# A nanobody interface on a Streptomyces glyoxalase

A phenylalanine projects from a strand of the target, a glyoxalase from Streptomyces, in a site that also includes a proline-glycine-proline loop and a helix bearing glutamate and arginine. The binder is a nanobody (VHH). All structures and binding outcomes here come from computation, not measurement.

Target sequence: MTILKTYARLWSDDLDRALPLLEELTGEQPHLRMAFEEVALAAIGDFLVIAGPAEERARYGHGSATVVVDDLDALLTTLAYAGAVITTPATPGPTGRFLYARHADGTEIEYVEWTPELVRRIIRP

Starting nanobody: EVQVVESGGGLVQPGGSLRLSCAASGFSSTDIILFIGWYRQAPGNQHERVAIIFLGGSTSYPDSVKGRFTISRDNAKNTGYLQMNSLKSEDTAVYYCATSILDTGGTMTTYWGQGTQVTVSS

Predicted starting complex, target first:
Amino acid sequence: MTILKTYARLWSDDLDRALPLLEELTGEQPHLRMAFEEVALAAIGDFLVIAGPAEERARYGHGSATVVVDDLDALLTTLAYAGAVITTPATPGPTGRFLYARHADGTEIEYVEWTPELVRRIIRP
Amino acid sequence: EVQVVESGGGLVQPGGSLRLSCAASGFSSTDIILFIGWYRQAPGNQHERVAIIFLGGSTSYPDSVKGRFTISRDNAKNTGYLQMNSLKSEDTAVYYCATSILDTGGTMTTYWGQGTQVTVSS
Repeated sequence: MTILKTYARLWSDDLDRALPLLEELTGEQPHLRMAFEEVALAAIGDFLVIAGPAEERARYGHGSATVVVDDLDALLTTLAYAGAVITTPATPGPTGRFLYARHADGTEIEYVEWTPELVRRIIRP
Repeated sequence: EVQVVESGGGLVQPGGSLRLSCAASGFSSTDIILFIGWYRQAPGNQHERVAIIFLGGSTSYPDSVKGRFTISRDNAKNTGYLQMNSLKSEDTAVYYCATSILDTGGTMTTYWGQGTQVTVSS
């Protein structure tokens, strides 16, 4: 199991208002931009901006990071051994399967296994 | 221009079956269909998602249709299908297909069809 990418999560009411600063700071354009169920997302550099009405954002997690892994099932084994609690079970989504876990120290993280197509397109430069 | 076209709606008796089709065209061969979803809206109601299938083949259904509706996709034809069995009068609605396409720049856009009427009437 390998961590392919880690995103710091940022929260906003409006994706277009949040992106100009991040574009300036990173020197990059978003490499992923999507909307799914009432929330818009943009991945830029090592940031994941989650935008939408506050109620809708809150429904999709409170985690501090999104971590892309190559093997979510292997990750589950590691998390279980470490005493982590799965707060959202593995669920299919537009980029691949994701879950939320709360670590023993209380930290909550979204873990996602992107489809091979998305990994090749975005992560494997 | 990307187009999404539904077909297969009609009038059917309770307990009957229909198969809806959702054909997507007008996008580049390098673009990826991330998901195909079926939504329905009856008069005076908000739309409801009734099926979704993702690129990897995983599916999701609400309890109201689980076990009766089956979504599938034929990637060679860029077409999604919704098999609707054991139809009930409460399934009467306009059914819309949503096709979400990721371009090479990493932008996902969702395209909607025009809708196809399904009427379940005794």

Residues are numbered sequentially along each chain, not by an antibody scheme. Each trial makes one or more substitutions in the parent, the best design up to that point, and is compared with it.

## The CDR3 edge, aromatic patch and helix

From what the model says, G105N likely has no effect on binding. Gly105 in CDR3 only grazes target Pro30 and His31, and asparagine does the same, so the added amide appears to find no partner. The parent is retained.

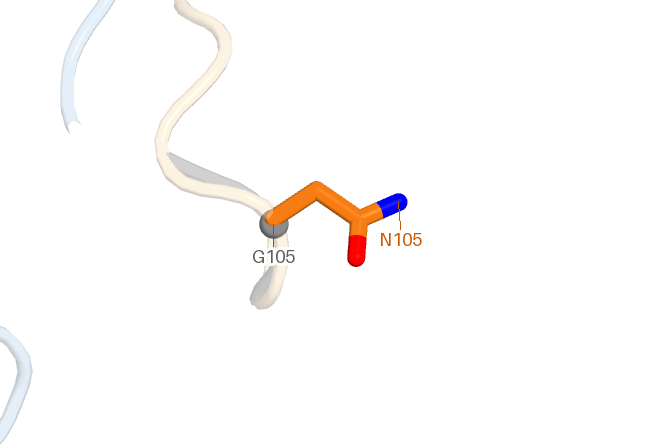
G105N, with the old side chain in gray and the new in orange; target residues, blue in close-ups, are too distant to appear here. In every panel, a dashed line is a polar contact in that particular model; the text follows the consensus of the predictions, so the two can differ.

Predicted binding after F54Y+T107W is sharply reduced. In the parent, Phe54 of CDR2 lies against target Phe36, Pro92, Gly93 and Pro94, while binder Thr107 brushes target Arg33. The variant cannot be placed reliably and is dropped. A hydroxyl in a nonpolar patch or a bulky indole beside the strand could each be responsible.

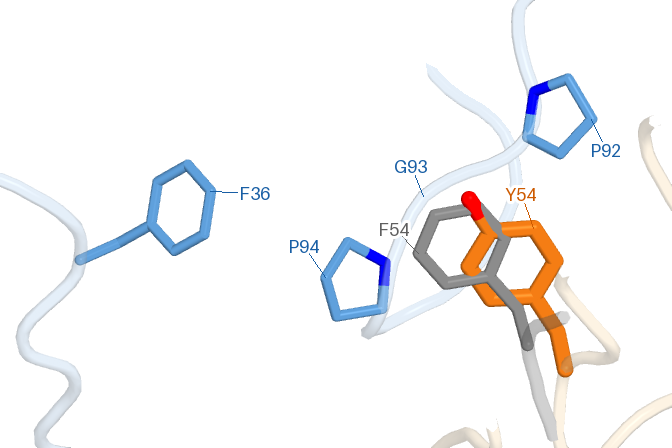
F54Y with target Phe36, Pro92, Gly93 and Pro94.

The takeaway for T104D is that predicted binding holds steady. Binder Thr104 hardly reaches target Arg121, whereas aspartate forms a salt bridge with it. The cost of stripping water from both charges may cancel the attraction, and threonine stays.

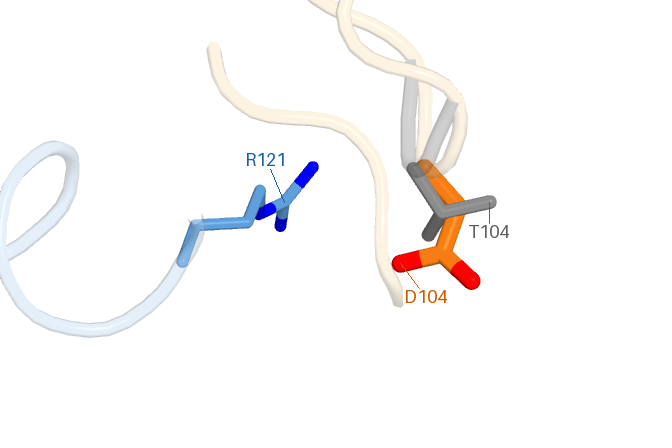
T104D with target Arg121.

According to the model, I32V+L55G likely leaves binding unchanged. Binder Ile32 rests on target Arg121, and the shorter valine rests on Glu117 instead. Binder Leu55 covers target Thr115 and Glu117, contacts that glycine gives up. That packing seems dispensable, unless the valine compensates. Neither substitution is kept.

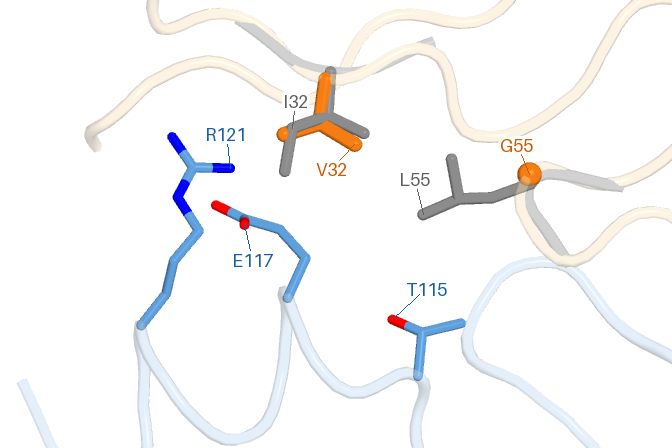
I32V+L55G with target Thr115, Glu117 and Arg121.

Modelled binding after F35Y is tentatively unchanged. Either ring at this CDR1 position sits against target Phe36 and Pro94, suggesting that the hydroxyl is accommodated but adds little. The parent keeps phenylalanine.

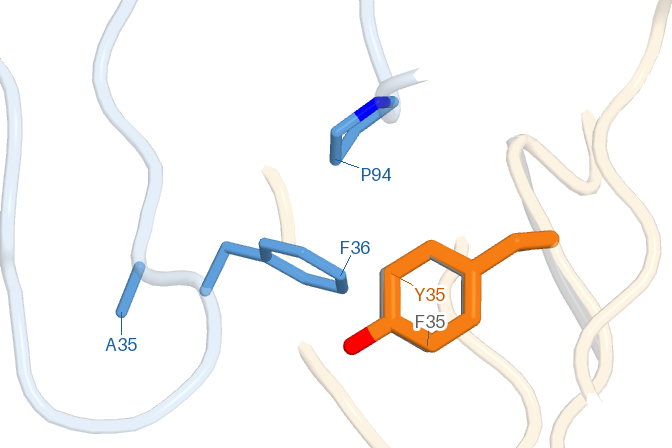
F35Y with target Ala35, Phe36 and Pro94.

## CDR3 between the target strand and helix

For L102G, the upshot is that predicted binding deteriorates severely. Binder Leu102 makes only light contact with target Leu32, Leu118 and Arg121, yet the glycine variant has no dependable pose. Such slight contacts do not explain so large a loss. Leucine, which is retained, may support the shape of CDR3 where glycine would loosen it.

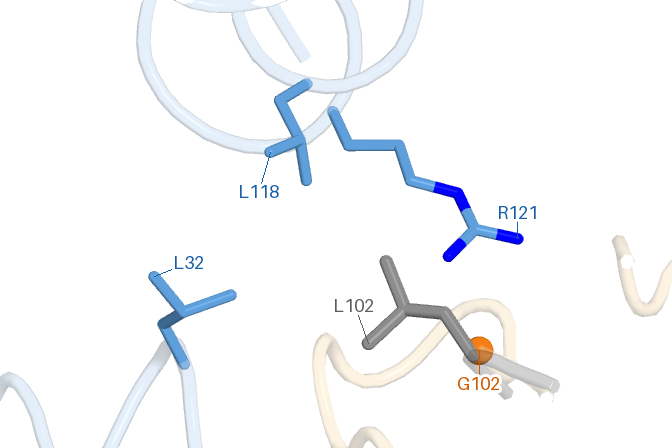
L102G with target Leu32, Leu118 and Arg121.

The model indicates that T59L+D103W likely diminishes binding greatly. In the parent, Thr59 skims target Pro92, and Asp103 is linked to target Arg121 by a backbone hydrogen bond. The variant's placement is uncertain, and it is set aside. Tryptophan might displace the loop that makes this bond, but its effect cannot be separated from that of leucine.

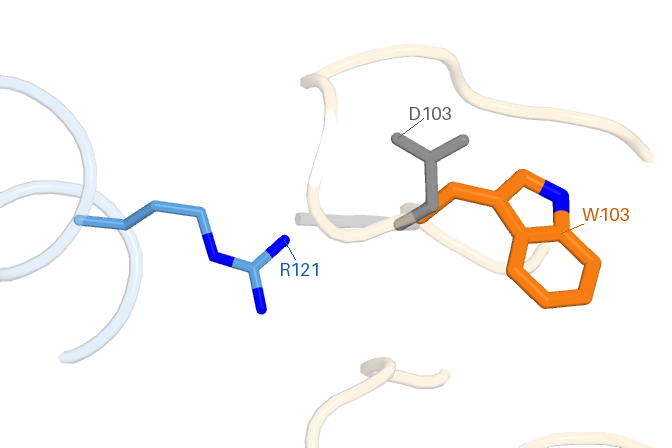
D103W with target Arg121.

Computed binding after G106E is much reduced. Binder Gly106 hydrogen-bonds to target Arg33, backbone to backbone, and with glutamate no clear binding mode emerges. Main chains paired so closely may leave little room for a side chain, or require a conformation that favors glycine. The parent stands.

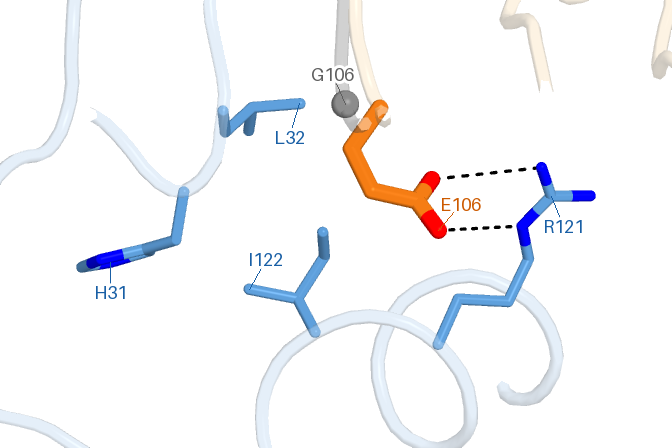
G106E with target His31, Leu32, Arg121 and Ile122.

The result for G106W+T107W is a steep fall in predicted binding. The substitutions replace both the glycine paired with target Arg33 and the threonine that grazes it, and the complex is no longer modelled with confidence. Crowding at binder position 106 would agree with G106E, although the second indole may contribute. Both are discarded.

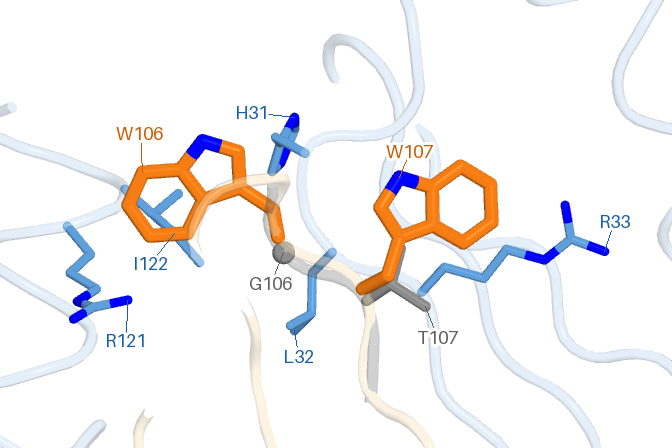
G106W+T107W with target His31, Leu32, Arg33, Arg121 and Ile122.

## CDR1 and CDR2 near the target helix

From what the model says, L55F+S58R likely weakens binding severely. Binder Leu55 lies on target Thr115 and Glu117, and binder Ser58 on target Pro92. Both replacements are larger, and the variant finds no reliable orientation. Either might overfill its space, and neither is carried forward.

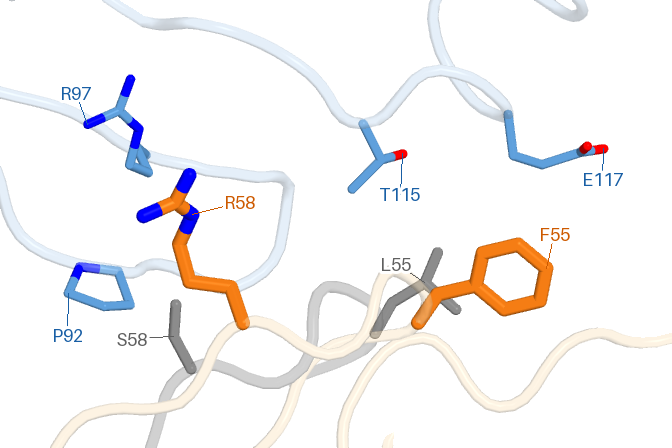
L55F+S58R with target Pro92, Arg97, Thr115 and Glu117.

Predicted binding after I32L+G56L is tentatively improved. Leucine at binder position 32 keeps the contact that isoleucine makes with target Arg121 and also reaches Glu117. Binder Gly56 has no consistent partner, whereas Leu56 settles against target Thr115. Both plausibly bury more surface around the start of the helix, so the credit belongs to the pair. This variant becomes the parent.

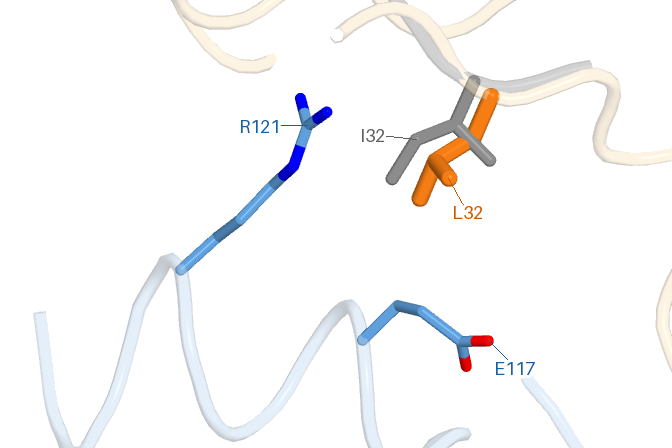
I32L with target Glu117 and Arg121.

## CDR3 and its flank

The takeaway for T110E is that predicted binding deteriorates. Neither threonine nor glutamate at this binder position touches the target consistently, so the contacts do not explain the loss. An indirect effect on CDR3 is possible, and Thr110 stays.

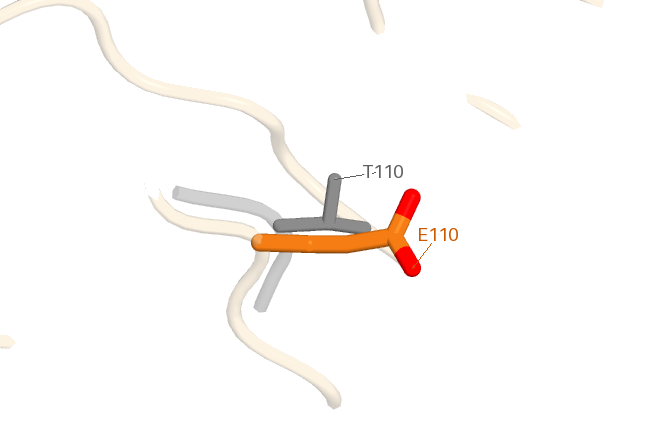
T110E, with no target residue near enough to draw.

According to the model, D103Q+G106Y likely diminishes binding by a wide margin. In this parent, Asp103 only brushes target Arg121, while Gly106 keeps its backbone bond to target Arg33. The variant cannot be positioned with confidence and is dropped. Tyrosine fits the idea that position 106 lacks room, though a cost from glutamine is not excluded.

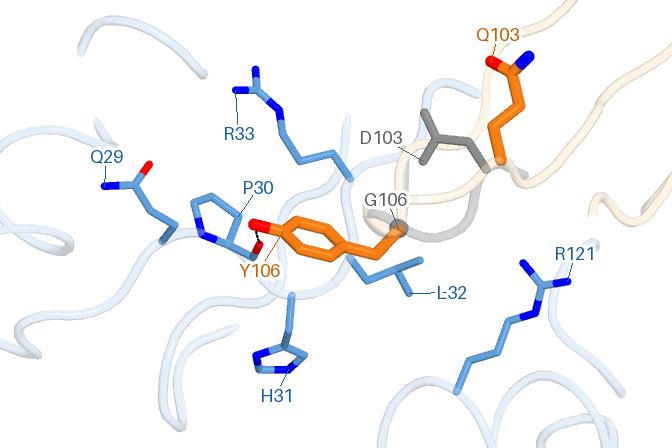
D103Q+G106Y with target Gln29 through Arg33 and Arg121.

Expected binding after L102E is greatly reduced. Binder Leu102 again lightly touches target Leu32, Leu118 and Arg121, and glutamate yields no trustworthy pose despite the nearby positive charge. Taken with L102G, this suggests a need for nonpolar bulk beside the target's leucines, whether to exclude water or to brace the loop. Leucine is kept.

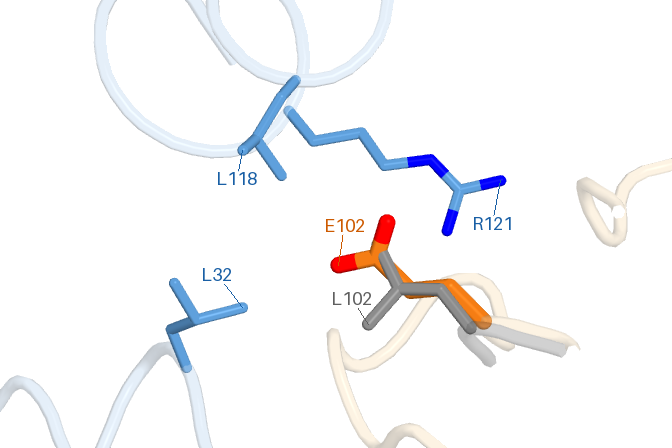
L102E laid onto the parent's pose, with target Leu32, Leu118 and Arg121.

## Around the target's proline loop

For S60L, the upshot is that predicted binding improves. Ser60 in CDR2 makes no lasting contact, whereas leucine reaches target Pro92. A proline ring offers a nonpolar face, and covering it with an aliphatic side chain probably accounts for the gain. Leu60 joins the parent.

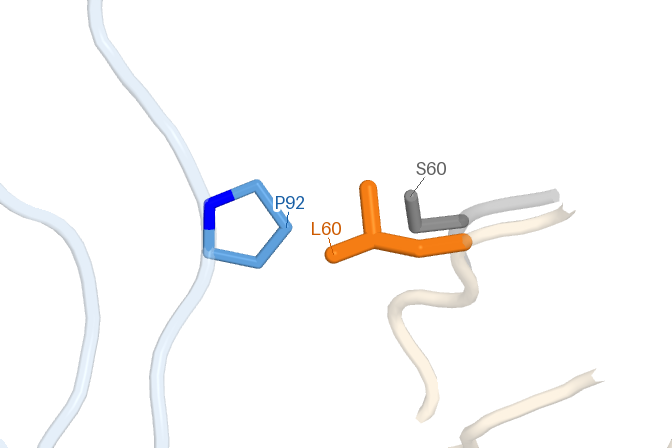
S60L with target Pro92.

The model indicates that F54I likely reduces binding sharply. Binder Phe54 spans target Phe36, Pro92, Gly93 and Pro94; of these, isoleucine keeps only Pro92, while picking up Gly96. Binder Phe35 and Ile52 also lose target Phe36, and binder Met108 loses target Ala35.

New contacts form from binder Ile52, Ser58 and Met108 to target Pro92, Arg97 and Pro94, respectively, but apparently do not compensate. The flat ring seems to organize the hydrophobic cluster around target Phe36 in a way that a branched side chain cannot. Phe54 is retained.

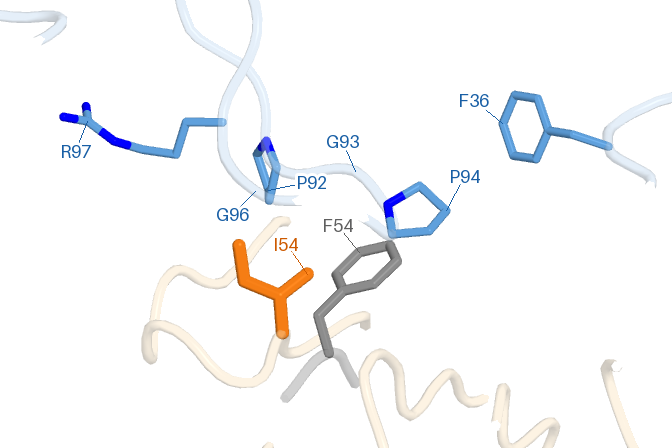
F54I with target Phe36, Pro92, Gly93, Pro94, Gly96 and Arg97.

Modelled binding after S100G is tentatively improved. Neither residue at this CDR3 position has a stable target contact. Elsewhere, binder Leu34 replaces binder Phe35 against target Pro94, and binder Met108 leaves target Ala35. Glycine may let the loops settle differently, although these shifts do not clearly explain the gain. The substitution is carried forward.

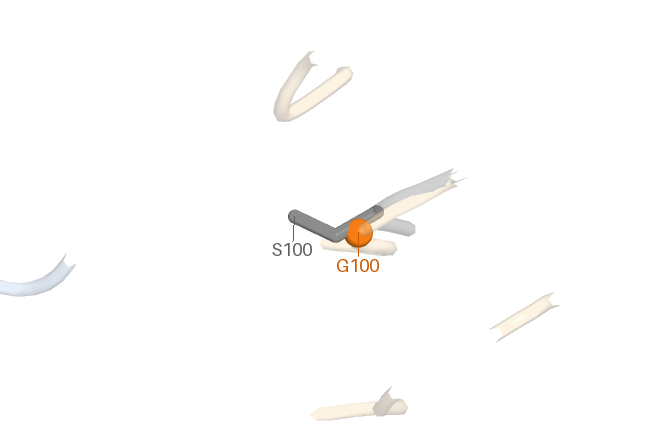
S100G, with no target residue near enough to draw.

The result for S58G is that predicted binding holds steady. Binder Ser58 rests on target Pro92, which glycine scarcely reaches. Binder Leu60 gains target Thr91, while binder Leu55 loses target Glu117. These changes may offset each other, and the parent keeps serine.

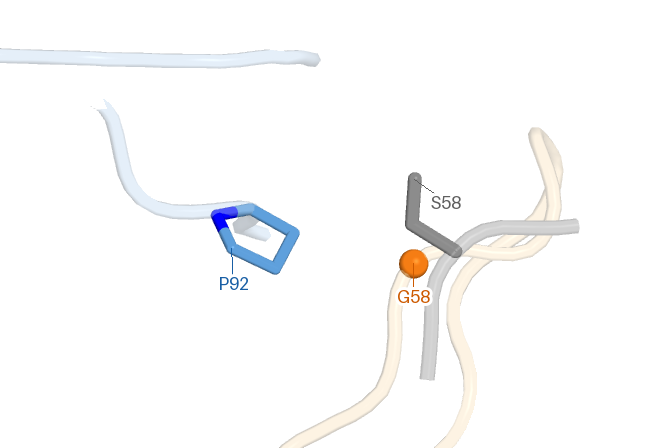
S58G with target Pro92.

## The assembled interface

The best design overall carries I32L+G56L+S60L+S100G. It is predicted to bind far better than the starting nanobody, and its interface is modelled with confidence.

Final nanobody: EVQVVESGGGLVQPGGSLRLSCAASGFSSTDLILFIGWYRQAPGNQHERVAIIFLLGSTLYPDSVKGRFTISRDNAKNTGYLQMNSLKSEDTAVYYCATGILDTGGTMTTYWGQGTQVTVSS

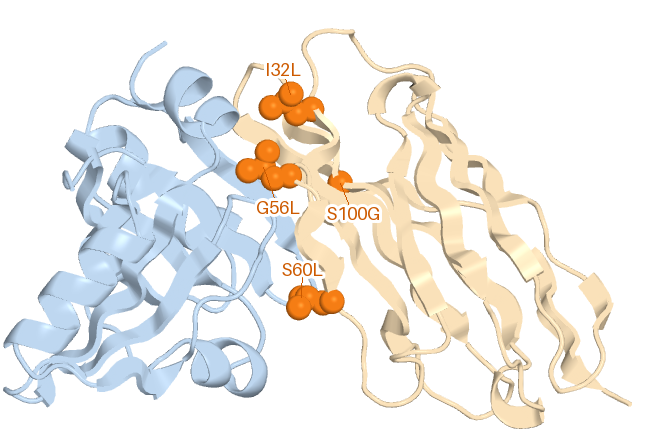
The final complex, with the target in pale blue, the binder in pale orange and side chains that differ from the start as orange spheres.

The predictions favor a hydrophobic center in which binder Phe54, Ile52 and an aromatic residue at 35 surround target Phe36, with Phe54 also covering the proline loop. They favor extending that surface with leucines: binder Leu60 on target Pro92 and, tested only together, binder Leu32 and Leu56 on target Arg121 and Thr115. Framework Tyr39 and Arg49 supply a hydrogen bond and a salt bridge to target Glu37, though no trial tests them.

In CDR3, the favored arrangement pairs the backbones of Gly106 and Met108 with target Arg33, with leucine at binder position 102 and glycine at 100. An added salt bridge from binder position 104 brings no computed benefit. The predictions argue against a large side chain at binder position 106, glycine or glutamate at 102, isoleucine at 54 and glutamate at 110. Bulky residues at 55, 58, 103 and 107 also warrant caution, although that evidence comes only from paired substitutions.